# An antibody Fv against a phosphopantetheine-binding protein

## The starting interface

The target is a phosphopantetheine-binding protein, or one domain of it, from Thermodesulfobacteriota.

Target sequence: MTRFEKVQGLIQKAGKGKVAVEKIVPAADLRSDLGLDSLAMMELLVLTEEAFGLTISKEDAVATKTVGEMIAYIDSHVTA

Starting Fv: VH: EVQLVESGGGLVRPGRSLRLSCTVSGFTLSDYLISWVRQAPGKGLEWISFIETENYGETKEYAASVKGRFTISRDDSKNIAYLQMNSLKTEDTAVYYCTRFGELDDLLLFFGYLGVWGQGTTVTVSS VL: DIQMTQSPSSLSASVGDRVTITCRTSQDIGNSLAWYQQKPGKAPKLLIFDANKLKTGVPSRFSGSGSGTVFTLTISSLQPEDFAAYYCQQDRKIKWTFGQGTRLEIK

This is the structural model for those sequences.
Amino acid sequence: MTRFEKVQGLIQKAGKGKVAVEKIVPAADLRSDLGLDSLAMMELLVLTEEAFGLTISKEDAVATKTVGEMIAYIDSHVTA
Amino acid sequence: EVQLVESGGGLVRPGRSLRLSCTVSGFTLSDYLISWVRQAPGKGLEWISFIETENYGETKEYAASVKGRFTISRDDSKNIAYLQMNSLKTEDTAVYYCTRFGELDDLLLFFGYLGVWGQGTTVTVSS
Amino acid sequence: DIQMTQSPSSLSASVGDRVTITCRTSQDIGNSLAWYQQKPGKAPKLLIFDANKLKTGVPSRFSGSGSGTVFTLTISSLQPEDFAAYYCQQDRKIKWTFGQGTRLEIK
């Protein structure tokens, strides 16, 4: 699975099936384009930390607005 | 200057209803999630509900202890949030605090720590 | 639900003492832990978020540490105005939960 495919799956899970998979593209803003509410964003943060073994500061989560930025963050912080 | 002021508390008999109001000033309510937390006399804090912003669908969540009986709502044009409390029980006796999420964030409002609190309004449910 | 257990439930200490309060969680919450201070008759106020970040305006004698399932709040040199109840709260998963509280009494 590519990094992108893993992230798509996490976003779908956090959105509880409300996010159409074709909308999950690198340029999409997680909140304004994908419509993830605060509950979904909290869940996405948790799912991402668990899936990649990361601890993500809330400052970094705030700064990470798009799917592509999320992937870049993960790529720069995953050692294995 | 950021303030939340709760009102509408009082003494009521079990089975009755009350509506609490949370009037905000010093910030734009439509940008923020609002939560209610209560504290029974001599007890700790219990989170009971939150409401999301209108732009993100006004998603509402409730603690199991109040789900089905309490309804949270907001009127952003008036800078007021509400807690409608139906079928009140004696165990609902508490000070009710209106709270606003976040410290980090003038920018992000989805974390559940409670940066701003009102002074509370007391609800007493007694025969 | 994530259960939060504080220890001790109460303690007495003297001005100038170092005080430590512990919060244990029933599951791993990463760093998603906040601490609140509540003085008698007043609303709680946020002291620390993200386990170790001090809210603006909170005195530097307050500090937080820990991650995962065990967290501490430390007051390095206790002052008379620190007489209060202290609560931890997790913000990892809805439904958000609080510890039962720790009452700090000043001798």

All structures and effects here are computed, and none is confirmed by experiment. Binder residues are labelled HC (heavy chain) or LC (light chain) and numbered sequentially along each chain, without an antibody numbering scheme. Residues with no chain label belong to the target.

HC CDR-H1 and CDR-H2 cover the stretch from D37 to L39, where a loop enters a helix. Hydrophobic CDR-H3 side chains lie against M41, L45 and V62. The LC supplies salt bridges to E49, E50, K58 and E59. Each variant is built on the incumbent, the best design so far, and compared with it.

## The charged patches and the D37 loop

Variant 1 combines HC T59Y, LC D50Q and LC I94L. HC T59 hydrogen-bonds to D37, LC D50 forms a salt bridge with K58, and LC I94 rests against L39. The predicted effect on target engagement is a large reduction. The variant cannot be placed reliably, so explanations are tentative: glutamine lacks the charge that pairs with K58, and tyrosine may be too long to keep the bond to D37.

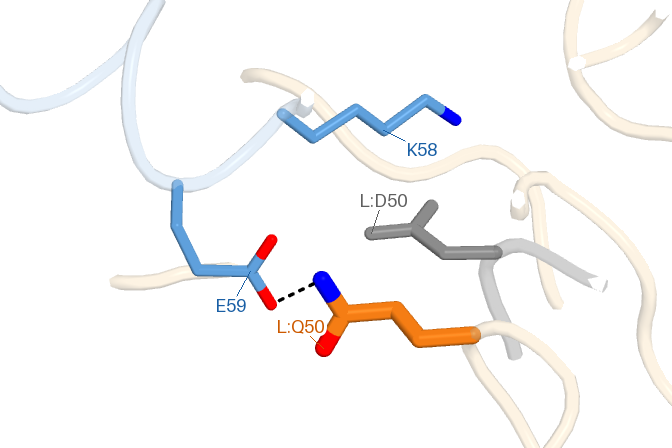
LC D50Q near K58 and E59, with the old side chain gray, the new one orange and target residues blue. Only one of the repeated predictions is pictured each time, with dashes for its possible hydrogen bonds; only those that persist from model to model count as bonds in the text.

Variant 2 carries HC L33Y, HC L108I and LC R92M. The two leucines contact S38 and V62 respectively, while LC R92 lies along V46 and pairs with E49 and E50. Binding is expected to weaken sharply. No dependable binding mode emerges. Methionine could imitate arginine's aliphatic stem but not its charge, which is one plausible cost.

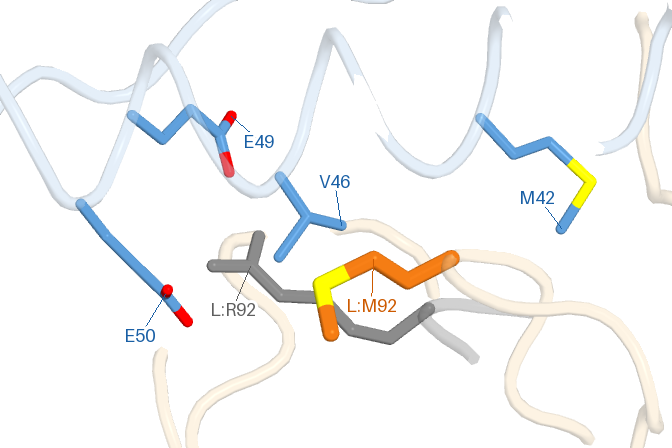
LC R92M beside M42, V46, E49 and E50, with the variant laid onto the earlier design's pose.

Variant 3 makes LC D50E, LC K53A and LC R92V, at residues that form salt bridges with K58, E59 and the E49/E50 pair respectively. The set is predicted to be highly unfavorable for binding. Its geometry is uncertain, but removing positive charge opposite both acidic patches is a likely liability.

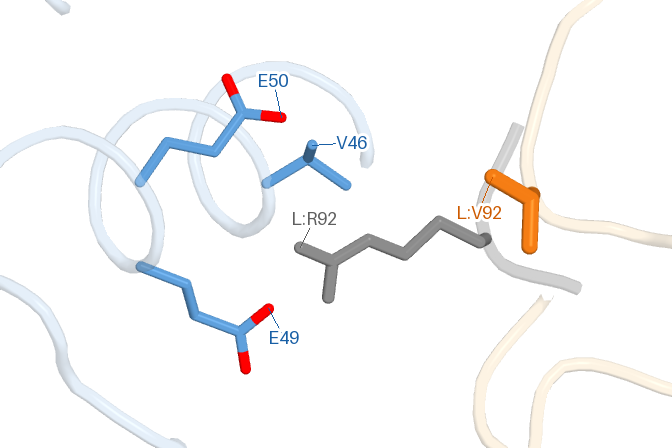
LC R92V with V46, E49 and E50.

Variant 4 pairs HC Y56T with HC Y113Q. The first tyrosine leans on R31 and D37, and the second on K58. These changes greatly decrease modelled affinity, and the complex is too uncertain to inspect. Aromatic rings offer broad surfaces to long charged side chains, which smaller polar residues may fail to replace.

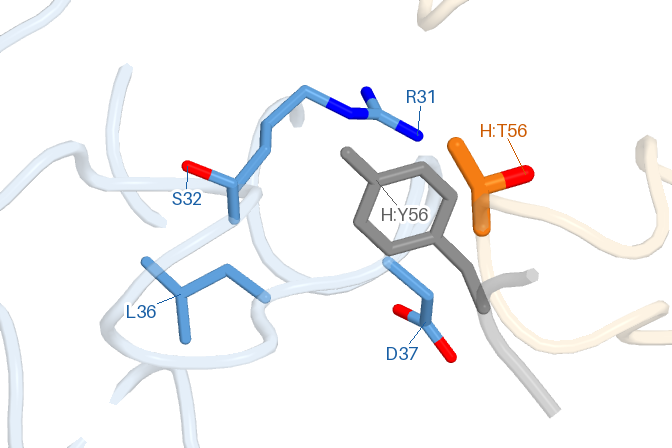
HC Y56T with R31, S32, L36 and D37.

## CDR-H3 and the surroundings of K58

Variant 5 brings together HC L33T, HC L109Y and LC D91E. HC L33 sits against S38, HC L109 only grazes it, and LC D91 pairs with K58. Predicted engagement falls far below the incumbent's. Without a trustworthy structure the cause stays open, though glutamate's extra methylene could misplace the charge facing K58.

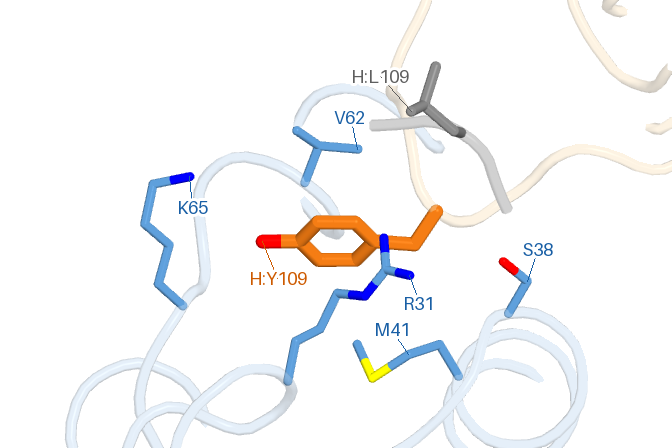
HC L109Y with R31, S38, M41, V62 and K65.

Variant 6 consists of HC F110W, at a ring that touches S38 and M41, and LC D50M, at an acidic partner of K58. The expectation is weaker binding. The placement is again unreliable. Methionine cannot form the salt bridge, and the larger indole may also fit poorly.

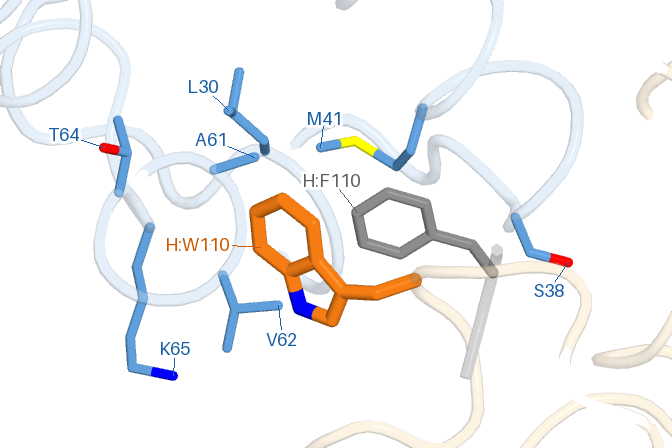
HC F110W amid target residues including S38, M41 and V62.

Variant 7 introduces HC L109R and LC N31K, whose original residues brush S38 and T55 respectively. The pair is predicted to be favorable for binding and becomes the incumbent. HC R109 has no persistent target contact, LC K31 settles against T55, and HC L108 now reaches K58. Closer packing may help, as may extra positive charge near an acidic surface, but neither mutation is tested alone.

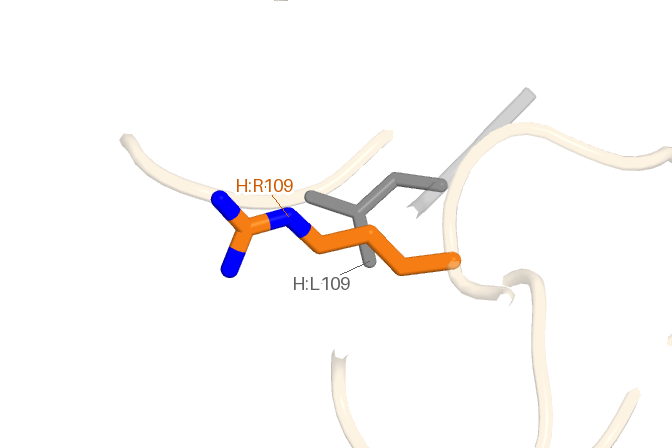
HC L109R, with no target residue close enough to draw.

Variant 8 has HC L107F, HC F111L and LC I94L. HC L107 contacts V62, HC F111 spans L45, K58 and V62, and LC I94 meets L39. The changes lower computed affinity. HC F107 merely skims R31 and HC L111 skims M42, while LC L94 stays on L39. Lost CDR-H3 packing around V62 is the likeliest reason, suggesting that shape matters here as well as hydrophobicity.

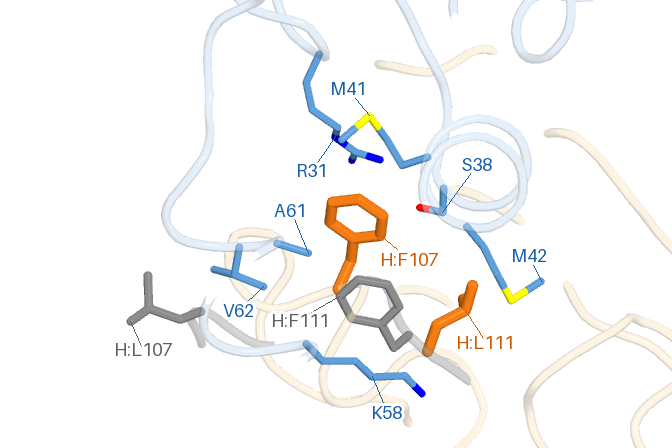
HC F111L and HC L107F among target residues including R31, M42, K58 and V62.

Variant 9 combines HC Y113N, LC D50E and LC D91L. All three original residues engage K58: the tyrosine by packing, both aspartates by salt bridges, and LC D50 also through a backbone hydrogen bond. Modelled engagement is greatly reduced, and no credible pose results. Shrinking the ring, lengthening one acid and removing the other probably dismantles the site that holds this lysine.

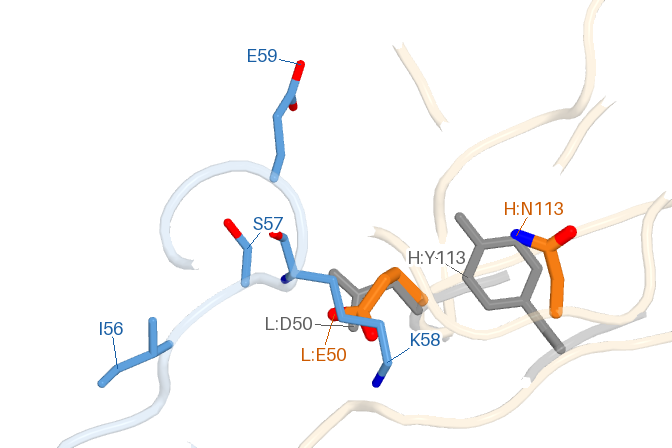
LC D50E and HC Y113N near I56, S57, K58 and E59, with the variant laid onto the earlier design's pose.

## CDR-H2 and the light-chain contacts

Variant 10 makes HC Y56F, LC S32R and LC D50E. HC Y56 covers R31 and the loop from G35 to D37, LC S32 hydrogen-bonds to K58, and LC D50 holds that lysine's charge and backbone. Binding is expected to weaken. HC F56 retains R31 and D37, while LC R32 leaves K58 for glancing contacts with L45, V46 and E49. LC E50 keeps the backbone bond but loses the salt bridge, suggesting that side-chain length matters. HC D106 pairs with K58 instead, and HC F111 slips off V62.

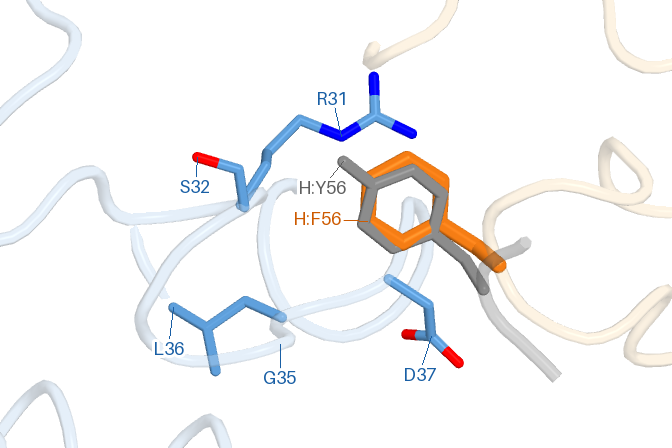
HC Y56F with R31, S32, G35, L36 and D37.

Variant 11 tries HC Y56F with LC K93R and LC I94W. HC Y56 lies on the loop from R31 to D37, LC K93 has no lasting target contact, and LC I94 touches L39. The combination is favorable for predicted binding and is carried forward.

LC R93 forms salt bridges with E43 and E50, plausibly because its broad guanidinium group can serve both glutamates. This may outweigh a lighter touch on L39 from LC W94, the loss of LC S32's hydrogen bond, and LC D50's approach to the like-charged E59. HC F56 keeps R31 and D37. Since it also appears in variant 10, its partner mutations probably explain the different outcomes.

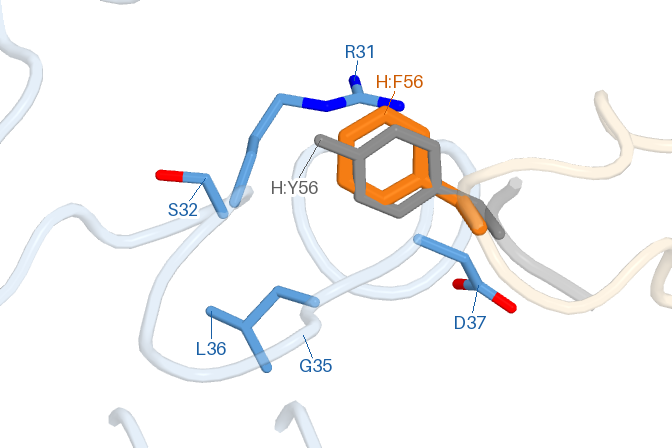
HC Y56F beside R31, D37 and neighboring loop residues.

## Loop shape and the interface rim

Variant 12 carries HC F101H, HC L107I and LC G30S. Of the original residues, only HC L107 consistently meets the target, at V62. The changes raise predicted affinity, making this the incumbent. HC I107 keeps V62, HC H101 stays out of contact, LC S30 brushes E49 and T55, and HC F110 shifts from M41 to R31. These small differences do not clearly explain the gain.

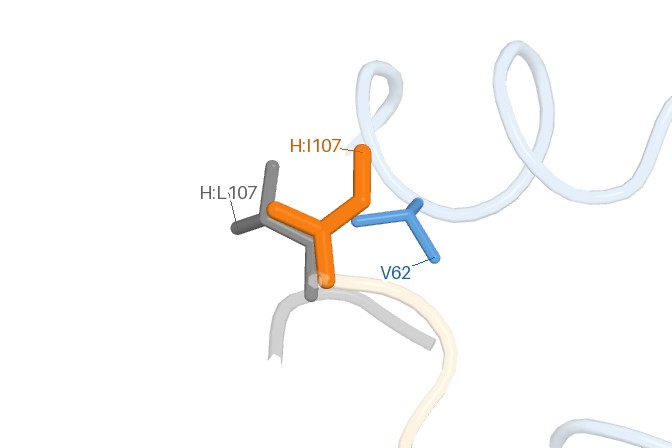
HC L107I next to V62.

Variant 13 pairs HC I34M, at a residue with no regular target contact, with HC L108P, at one resting against K58 and E59. Predicted engagement is reduced. Neither new residue holds the target, although HC F110 regains M41. Proline gives up leucine's reach and restricts the backbone, either of which could account for the drop.

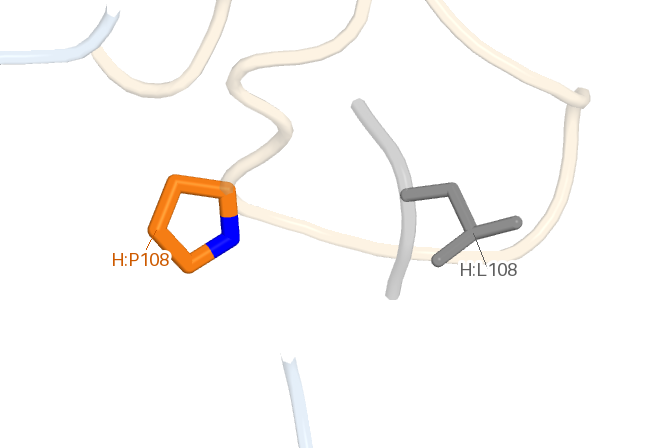
HC L108P, with the old binder laid onto the new pose and no target residue close enough to draw.

Variant 14 makes HC G115A and LC W94L. The glycine makes no stable target contact, and the tryptophan only skims L39. The model points to weaker binding. LC L94 meets L39 more fully and HC A115 stays clear of the target, but HC E52 loses a salt bridge with R31 and HC F111 loses M42. Those indirect losses may outweigh the local gain.

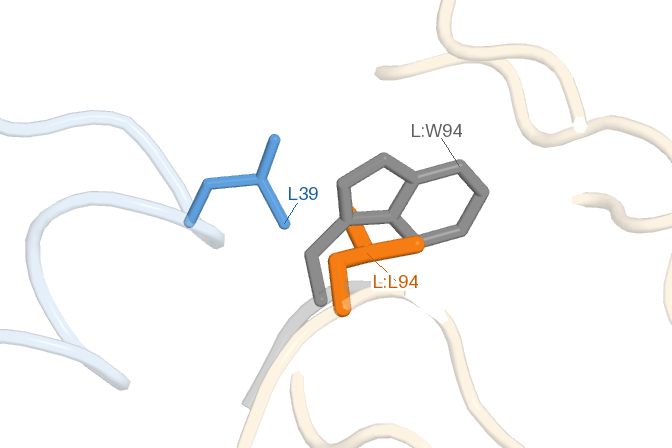
LC W94L next to L39.

Variant 15 combines HC G112T and LC S30A. The glycine lightly touches M42, and the serine E49 and T55. The pair is predicted to be strongly unfavorable for binding. HC T112 grazes K58 and LC A30 grazes T55. HC L108 loses E59, LC D50 loses its packing against K58, and LC W96 loses L39, despite new contacts from HC F111 to M41 and LC W94 to L39. A branched residue in place of glycine may distort CDR-H3, though the mutations are not separated.

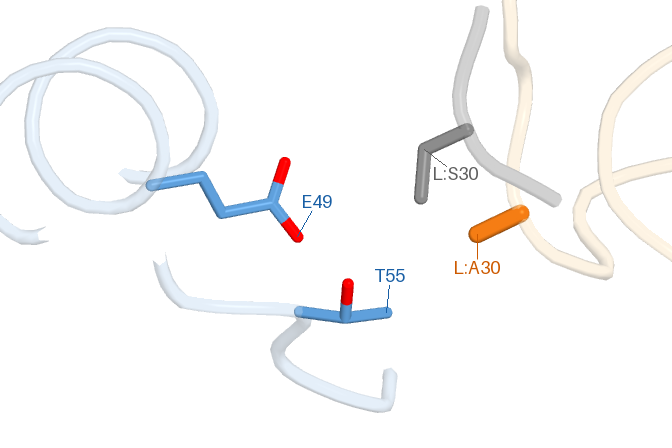
LC S30A with E49 and T55.

## What the target wants

The best design is variant 12, with a confidently modelled interface and predicted binding far better than the start. It carries HC Y56F, HC F101H, HC L107I and HC L109R, plus LC G30S, LC N31K, LC K93R and LC I94W.

Final Fv: VH: EVQLVESGGGLVRPGRSLRLSCTVSGFTLSDYLISWVRQAPGKGLEWISFIETENFGETKEYAASVKGRFTISRDDSKNIAYLQMNSLKTEDTAVYYCTRHGELDDILRFFGYLGVWGQGTTVTVSS VL: DIQMTQSPSSLSASVGDRVTITCRTSQDISKSLAWYQQKPGKAPKLLIFDANKLKTGVPSRFSGSGSGTVFTLTISSLQPEDFAAYYCQQDRRWKWTFGQGTRLEIK

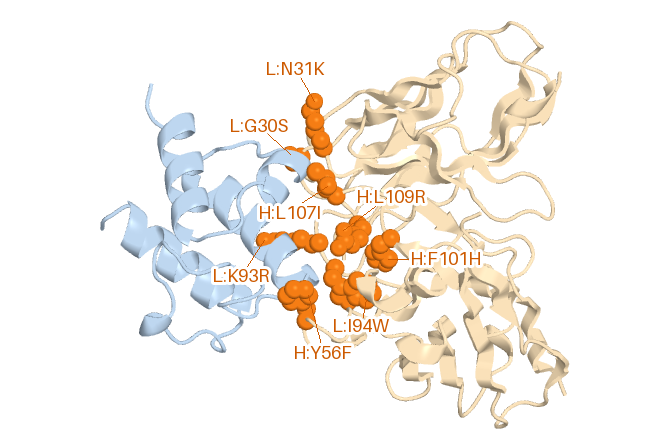
The final complex, with the target pale blue, the binder pale orange and side chains that differ from the start as orange spheres.

Every variant changes several residues, so preferences at single positions are inferences. The predictions favor short acids, LC D50 and LC D91, around K58, and positive partners for the glutamates: LC R92 for E49, LC R93 for E43 and E50, and LC K53 for E59.

They also favor hydrophobic coverage, with aliphatic side chains at HC 107 and HC 108 by V62, K58 and E59, phenylalanines at HC 110 and HC 111, and HC F50 and LC W96 on L39. Around R31, D37 and S38, the preferred arrangement keeps a ring at HC 56, leucine at HC 33 and hydrogen bonds from HC E52 and HC T59.

The predictions disfavor variants that neutralize or lengthen the acids around K58, remove the charge of LC R92, shrink the contacting aromatics, put proline at HC 108 or replace the glycines at HC 112 and HC 115. The gains come from combinations that recruit residues at the rim while preserving the central salt bridges and most of the packing.